# Mutating a minibinder against a putative transcription coactivator

The surface this binder covers consists of exposed beta strands and neighbouring loops on a putative transcription coactivator from Bilateria, possibly one domain of the full protein. All structures and binding outcomes here are computed predictions, with no assay behind them.

Target sequence: MSFNVGDRVFAKVRGYPPWPARVEDCIGDKSKPKAQKYSVLFYGTYETATLGPKDLFAYKDFKDKYGQQQKRKFFNEGLWEIENNPTVTPPGLGGLAAKLQ

Starting binder, 91 residues: GVERIFNLLKRNIEFDEDGGLVYRFTIQLDNQTYTISINKKGRKLRFDRKLSKSKKKELKEVLKIILRKQPRPAFVRFYDDLDDFEFEDED

Here is the predicted structure of the unmutated complex.
């Protein structure tokens, strides 16, 4: 299975349910589809991951299976976003202040 | 110390060839952009460029703050003490 930038997916990371996400980049040689990697943006958290195609599931095909409400923080916000604002530009993660050397 | 403002630009999760978890943080400090990788299994910190030991220590302290104060964390959560991690020389 191959994916394009902008595709909506559920993305699987060990220890987490398949998470609503958007493909942000396709990395590698398209002539070798099993070697492809994808950068995905998680809806809700705006963290990213680099994952292989075996960990990605097309949103429209798996919405009924993976698109159910959960108690994990930010997951349900992510479900709303993938359906209702899939092209969101993530807000900046913000400035942090600290005493440094 | 002096209070400084820095920006967290990106938080990435990836897996190395052995399946080991790597967190990569892209930050902006003093109008310079740095990418710092935490290799959990190898217990190493890697920087995207050659840096003085003083700058590496500064960025490690920034990273500790990010891990405590970052907004909306779910995947990039880290409970180990970064002081147990060694600097890896790269480039």
């Amino acid at each position: 299975m191959s994916f394009n930038v902008g595709d909506r997916v559920f993305a699987k990371v060990r220890g987490y349910p398949p998470w609503p996400a958007r493909v942000e980049d396709c990395i590698g040689d398209k002539s070798k589809p099993k070697a492809q990697k994808y950068s995905v943006l998680f809806y809700g958290t705006y963290e990213t991951a680099t994952l292989g195609p075996k960990d990605l599931f097309a949103y429209k095909d798996f919405k009924d299976k993976y698109g159910q409400q959960q108690k994990r923080k930010f997951f349900n916000e992510g479900l709303w976003e993938i359906e209702n604002n899939p092209t969101v530009t993530p807000p900046g993660l913000g400035g942090l202040a600290a005493k440094l050397q | 110390g002096v209070e400084r403002i820095f920006n967290l630009l990106k938080r990435n999760i990836e897996f190395d060839e052995d399946g080991g978890l790597v967190y990569r943080f892209t930050i902006q400090l003093d109008n310079q952009t740095y990418t710092i990788s935490i290799n959990k299994k190898g217990r190493k910190l890697r920087f995207d460029r050659k840096l003085s030991k003083s700058k590496k220590k500064e960025l490690k302290e920034v990273l500790k703050i990010i891990l405590r104060k970052q907004p909306r964390p779910a995947f990039v959560r880290f409970y180990d003490d970064l002081d147990d991690f060694e600097f890896e020389d790269e480039d």

Each mutant is made from the best design so far and compared with it. Mutations are always in the binder.

## Glu3 to Asp and Leu8 to Tyr

Q: What follows from Glu3 to Asp together with Leu8 to Tyr, both in the first strand?

A: The pair is predicted to impair binding severely. Glu3 originally rests against target Ala97, and Leu8 against target Leu93. The mutant cannot be placed reliably, so neither the shorter acid nor the bulkier ring can be singled out.

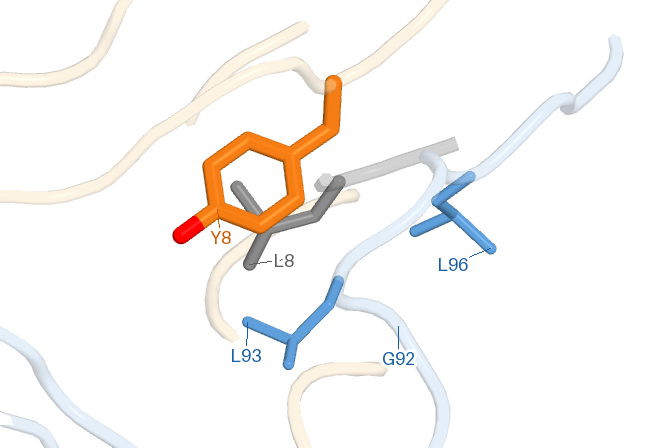
Leu8 to Tyr near target Gly92, Leu93 and Leu96, with the old side chain gray, the new one orange and target residues blue. The close-ups each come from a single predicted structure, whose polar contacts are dashed; some don't hold up in repeat predictions, and the text doesn't count them.

## Pro73 to Met

Q: How does Pro73 to Met, in a binder loop, fare?

A: Predicted affinity falls sharply. Proline only grazes target Glu47 and Phe74, whereas methionine packs against Glu47. However, binder Val76 loses its backbone hydrogen bond to Glu47, and binder Pro71 and Lys10 leave target Leu93 and Thr48, respectively. Proline's rigid ring may hold the loop in shape.

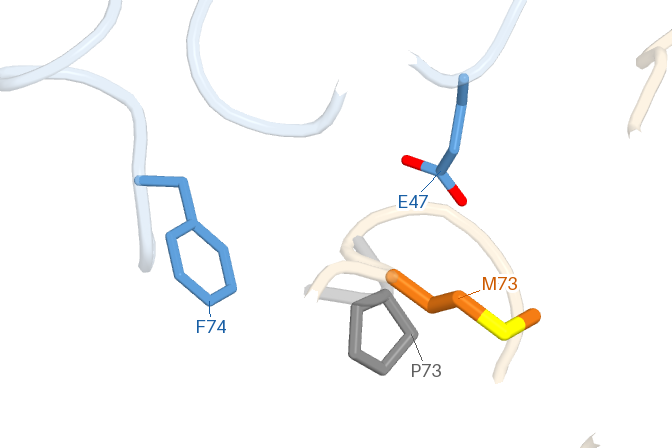
Pro73 to Met beside target Glu47 and Phe74.

## Arg72 to Asn

Q: What does Arg72 to Asn do in the same loop?

A: It brings a large predicted loss. Arginine hydrogen-bonds to the backbone of target Gly44 and lies against Thr45, Tyr46 and Phe74. The mutant has no dependable pose; asparagine is probably too short to span these residues.

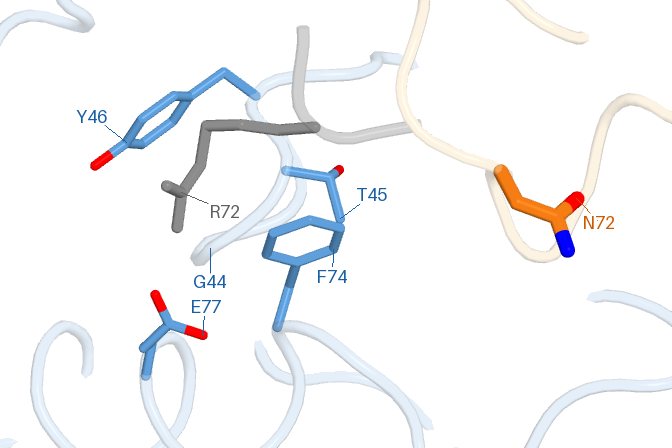
Arg72 to Asn, overlaid on the earlier pose, with target Gly44, Thr45, Tyr46, Phe74 and Glu77.

## Ile5 to Glu

Q: What is the effect of Ile5 to Glu in the first strand?

A: Predicted affinity stays about level, and isoleucine is kept. It packs against target Ala97, while glutamate only brushes Leu96 and Ala97. This hydrophobic contact appears to contribute little.

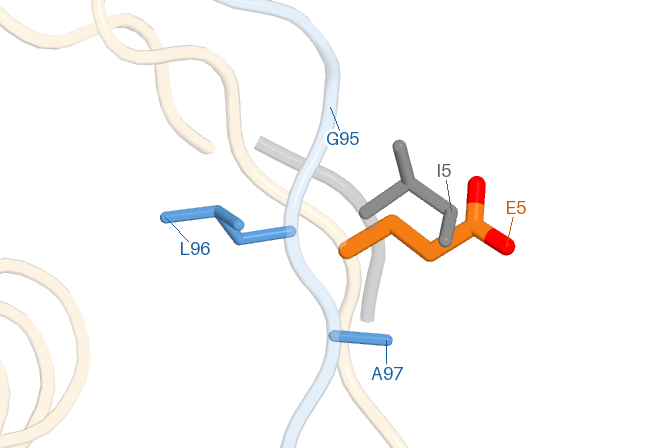
Ile5 to Glu near target Gly95, Leu96 and Ala97.

## Arg11 to Ala and Ile13 to Glu

Q: What happens with Arg11 to Ala plus Ile13 to Glu, further along that strand?

A: Together they are expected to hurt badly. Arg11 hydrogen-bonds to the backbone of target Thr45 and lies against Glu47 and Leu93; Ile13 covers target Ala49. Their backbones pair with the target strand at Thr48 and Thr50. No trustworthy pose emerges, and either losing arginine's reach or adding a charge at a hydrophobic contact could be responsible.

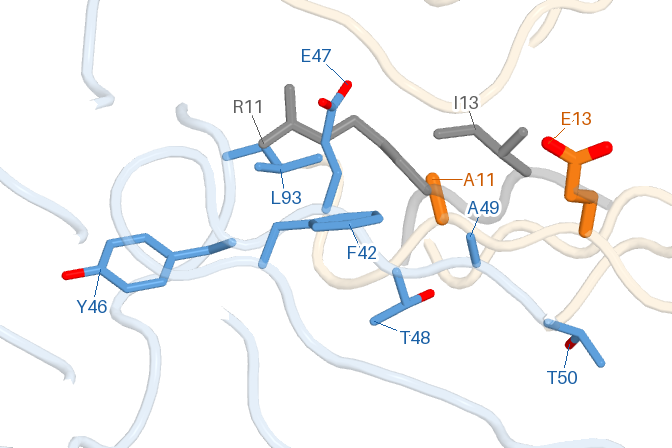
Arg11 to Ala and Ile13 to Glu along target Tyr46 to Thr50, with Phe42 and Leu93.

## Pro73 to Leu

Q: How does the loop respond to Pro73 to Leu?

A: This mutation is expected to reduce affinity greatly. Like methionine, leucine packs against target Glu47 and costs the Lys10 and Pro71 contacts. Binder Arg11 also loses its backbone pairing with target Thr48. New contacts elsewhere do not compensate, again suggesting that proline's shape matters.

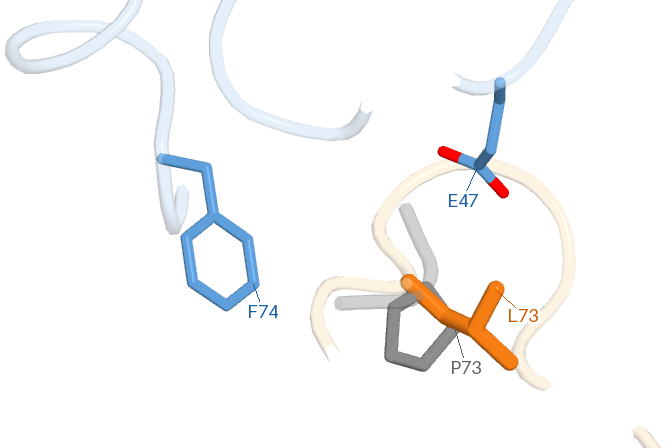
Pro73 to Leu beside target Glu47 and Phe74.

## Leu9 to Phe

Q: What comes of Leu9 to Phe in the first strand?

A: Predicted affinity drops steeply. Leucine makes only glancing contact with target Leu93, and the mutant's placement is uncertain. The contacts do not explain so large an effect.

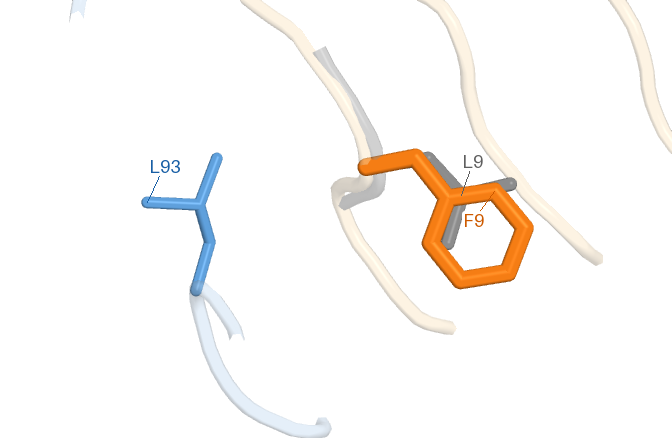
Leu9 to Phe, overlaid on the earlier pose, near target Leu93.

## Phe75 to Tyr

Q: What does the loop mutation Phe75 to Tyr do?

A: It is predicted to impair binding greatly. Phenylalanine sits among target Val13, Tyr16, Trp19, Phe42 and Glu47, a largely aromatic pocket. Tyrosine yields no reliable pose, perhaps because its hydroxyl finds neither room nor a hydrogen-bond partner there.

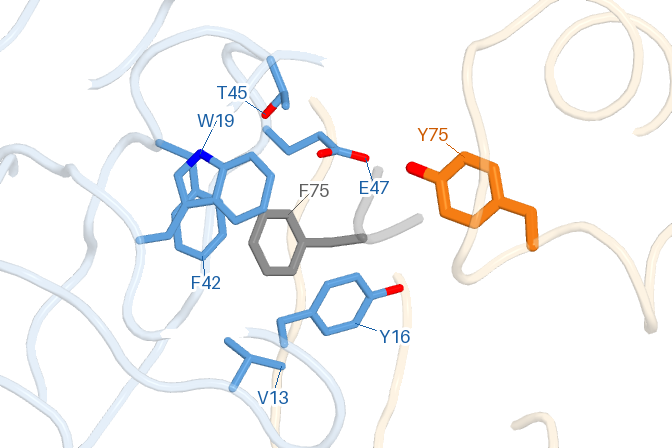
Phe75 to Tyr, overlaid on the earlier pose, among target Val13, Tyr16, Trp19, Phe42 and Glu47.

## Ile65 to Val

Q: How does Ile65 to Val, in the binder's first helix, turn out?

A: It is predicted to improve binding and is carried forward. Both side chains touch target Ala98. With valine, binder Phe6 also reaches Ala98, Leu8 pairs its backbone with target Gly94, and Glu58 meets target Leu100. Removing a methyl group may let this target strand settle closer.

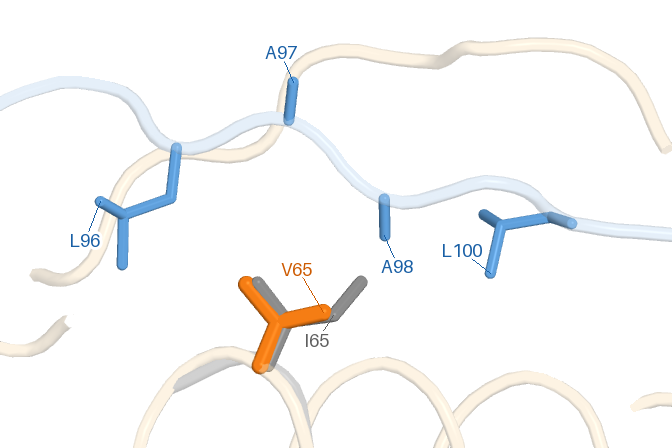
Ile65 to Val beside target Leu96, Ala97, Ala98 and Leu100.

## Arg4 to Leu

Q: With Val65 in place, what does Arg4 to Leu do in the first strand?

A: The result is a large predicted loss. Leucine keeps arginine's backbone pairing with target Ala98 and its packing against Leu100, so local contacts do not explain it. Contacts shift elsewhere, with binder Phe6, Arg11 and Leu29 leaving target Ala98, Leu93 and Leu100, respectively.

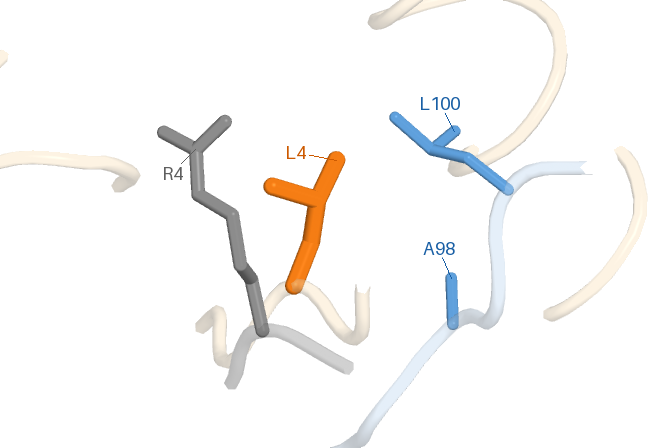
Arg4 to Leu near target Ala98 and Leu100, with the old binder overlaid on the new pose.

## Ile13 to Phe

Q: What is the outcome of Ile13 to Phe?

A: It is expected to hurt considerably. The ring keeps isoleucine's backbone pairing and contact with target Ala49, and also reaches Val13, Phe42 and Thr48. But neighbouring binder Asn12 loses its hydrogen bond and packing with Ala49, suggesting that the extra bulk disturbs the paired strands.

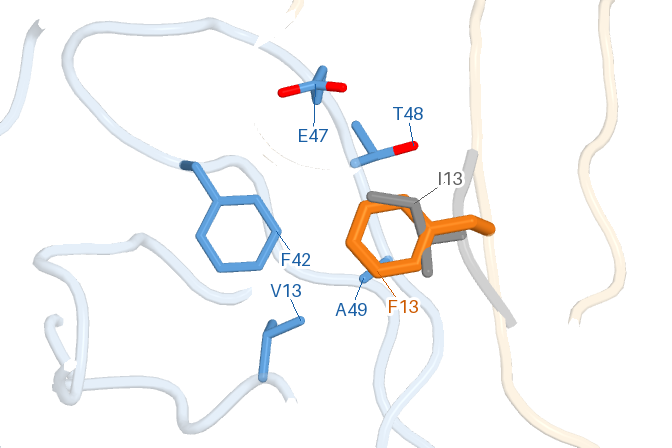
Ile13 to Phe among target Val13, Phe42, Glu47, Thr48 and Ala49.

## Glu3 to Asp and Gly19 to Ser

Q: What happens when Glu3 to Asp accompanies Gly19 to Ser in the second strand?

A: Predicted affinity falls a long way. Aspartate gives up the packing on target Ala97 and only skims Ala98 and Lys99, while binder Ile5 also leaves Ala97. Serine loses glycine's faint contact with target Arg14. Both mutants containing Asp3 fare poorly, but neither isolates it.

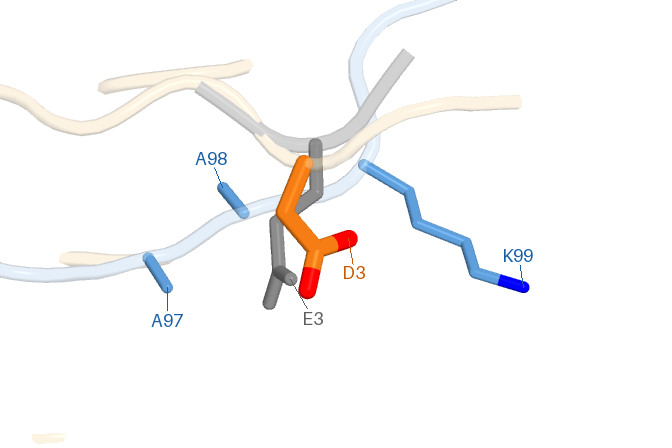
Glu3 to Asp near target Ala97, Ala98 and Lys99, with the old binder overlaid on the new pose.

## Asn12 to His and Tyr23 to Phe

Q: How do Asn12 to His in the first strand and Tyr23 to Phe in the second fare?

A: They are expected to enhance affinity, and both are carried forward. Histidine keeps asparagine's hydrogen bonds to target Thr48 and Thr50, adds packing against Thr50, and bonds to the backbone of Thr50 instead of Ala49. A polar ring plausibly suits these threonines. Neither residue at position 23 steadily touches the target, but an effect through the binder's fold remains possible, so the credit cannot be divided.

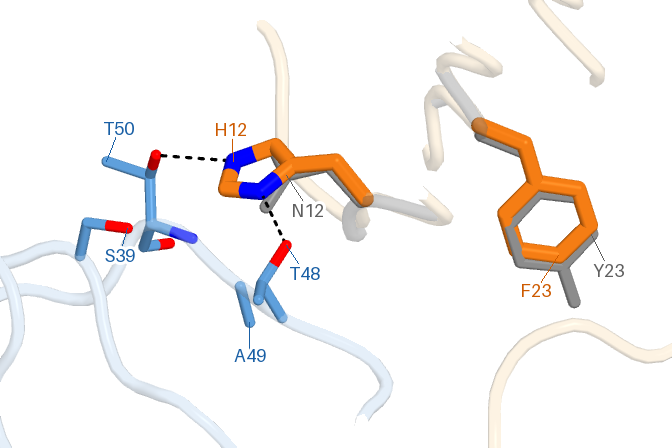
Asn12 to His and Tyr23 to Phe, with target Ser39, Thr48, Ala49 and Thr50.

## Pro73 to Met in the updated design

Q: What does Pro73 to Met do alongside His12, Phe23 and Val65?

A: It is predicted to impair binding. Methionine again packs against target Glu47 while binder Pro71 leaves Leu93. Binder Leu8 and Val65 also lose touch with target Gly94 and Leu96, respectively. Every replacement tried for Pro73 costs the Pro71 contact, consistent with proline organizing the loop.

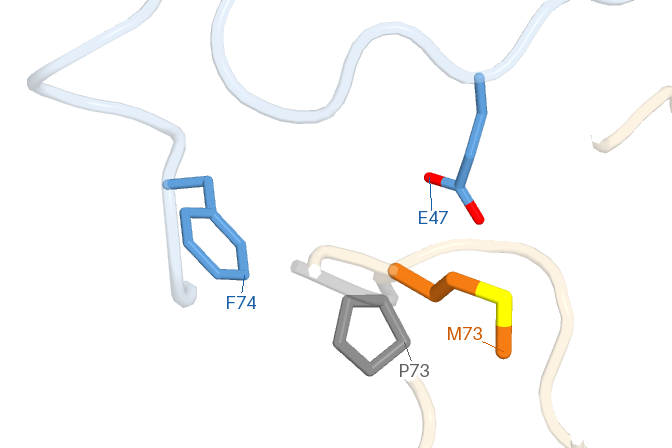
Pro73 to Met in the updated design, beside target Glu47 and Phe74.

## Val2 to Pro

Q: What follows from Val2 to Pro at the start of the first strand?

A: Predicted binding is essentially unchanged, and valine stays. Proline, which has no amide hydrogen, loses valine's backbone pairing with target Leu100 and only grazes Ala98. The pairing at this tip seems dispensable.

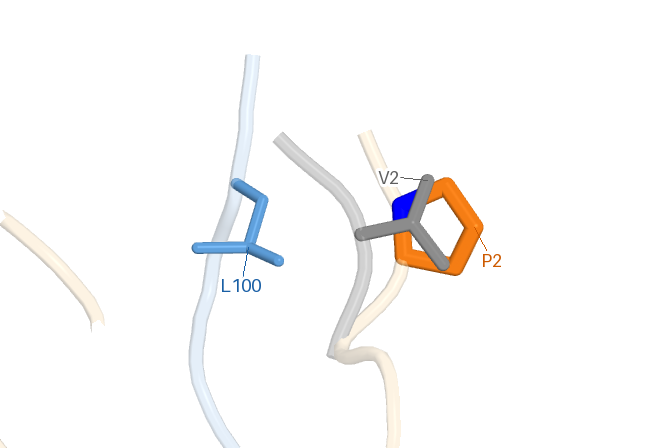
Val2 to Pro near target Leu100.

## Arg4 to Leu and Leu21 to Pro

Q: What about Arg4 to Leu combined with Leu21 to Pro in the second strand?

A: The combination is expected to reduce affinity drastically. Arg4 lies along target Ala98 and Leu100, Leu21 has no lasting target contact, and the mutant cannot be positioned with confidence. Leu4 alone already brings a large predicted loss, so the share due to proline, which often disrupts strands, is unknown.

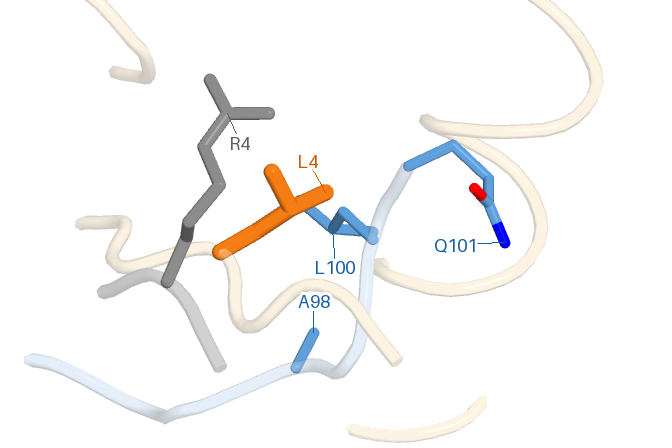
Arg4 to Leu, overlaid on the earlier pose, near target Ala98, Leu100 and Gln101.

## Arg72 to Asn in the updated design

Q: How does Arg72 to Asn fare in this background?

A: Predicted affinity plunges. Arginine here forms a salt bridge with target Glu77, besides bonding to the Gly44 backbone and lying against Tyr46 and Phe74. Short, neutral asparagine loses all of these and merely brushes Glu47, suggesting a need for length or charge.

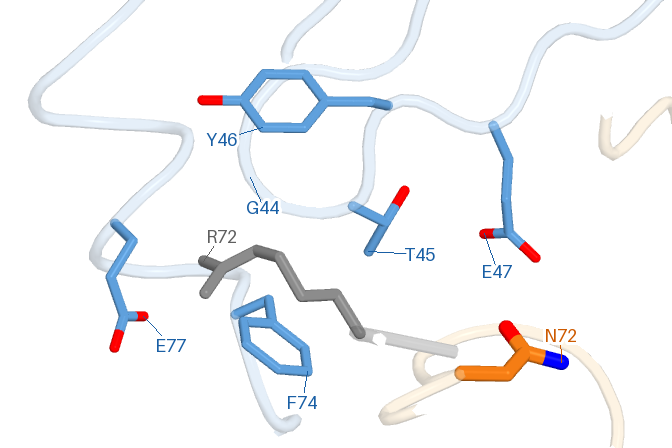
Arg72 to Asn with target Gly44, Tyr46, Glu47, Phe74 and Glu77.

## Phe6 to Met

Q: What is the effect of Phe6 to Met in the first strand?

A: It gives a predicted loss. Methionine keeps the backbone pairing with target Leu96 and the packing against Leu96 and Ala98. Despite some new contacts, binder Leu29 and Glu58 leave target Leu100, and Leu8 unpairs from Gly94. A rigid ring may support this region better than a flexible chain.

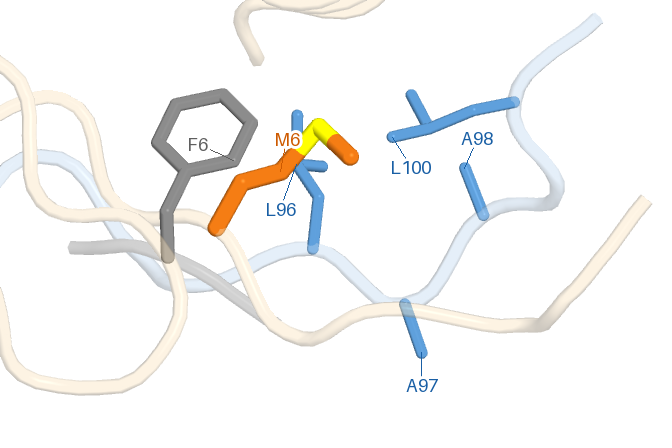
Phe6 to Met beside target Leu96, Ala97, Ala98 and Leu100.

## Arg72 to Gln

Q: What does Arg72 to Gln do?

A: It is expected to hurt severely. Glutamine only skims target Phe74, losing the Gly44 hydrogen bond, the Tyr46 packing and the Glu77 salt bridge. Though longer than asparagine, it apparently cannot replace arginine's reach and positive charge.

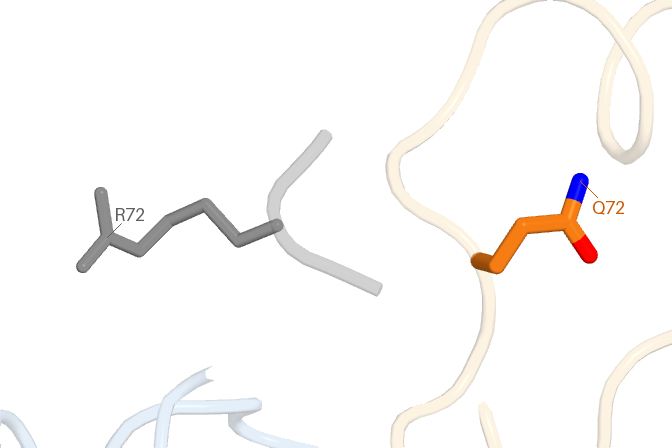
Arg72 to Gln, with the old binder overlaid on the new pose and no target residue near enough to draw.

## What this target wants from a binder

The best design overall carries Asn12 to His, Tyr23 to Phe and Ile65 to Val. Its modelled interface is confident, and its predicted binding is far better than that of the starting design.

Final binder: GVERIFNLLKRHIEFDEDGGLVFRFTIQLDNQTYTISINKKGRKLRFDRKLSKSKKKELKEVLKVILRKQPRPAFVRFYDDLDDFEFEDED

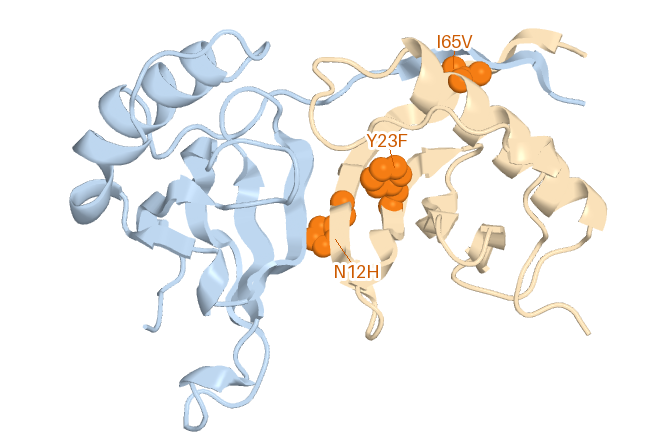
The final complex, with the target pale blue, the binder pale orange and side chains that differ from the start as orange spheres.

The predictions favor a long first strand whose backbone pairs with target Thr48 and Thr50 and with the stretch from Gly94 to Leu100. Along it, they favor arginine over leucine at position 4, phenylalanine over methionine at 6, and leucine at 9 and isoleucine at 13 over phenylalanine. Histidine at 12 appears to suit the target's threonines, though it is tested only with Phe23. In the helix, valine is preferred to isoleucine at 65, against target Leu96 and Ala98. Positions 2 and 5 tolerate the substitutions tried.

In the loop, the predictions favor long, positive Arg72 reaching target Gly44 and Glu77, rigid Pro73, and nonpolar Phe75 in the aromatic pocket. They argue against neutral amides at 72, larger flexible side chains at 73 and a hydroxyl at 75. Extra local packing is a poor guide here, since at positions 13 and 73 it comes with lost contacts elsewhere and lower predicted affinity.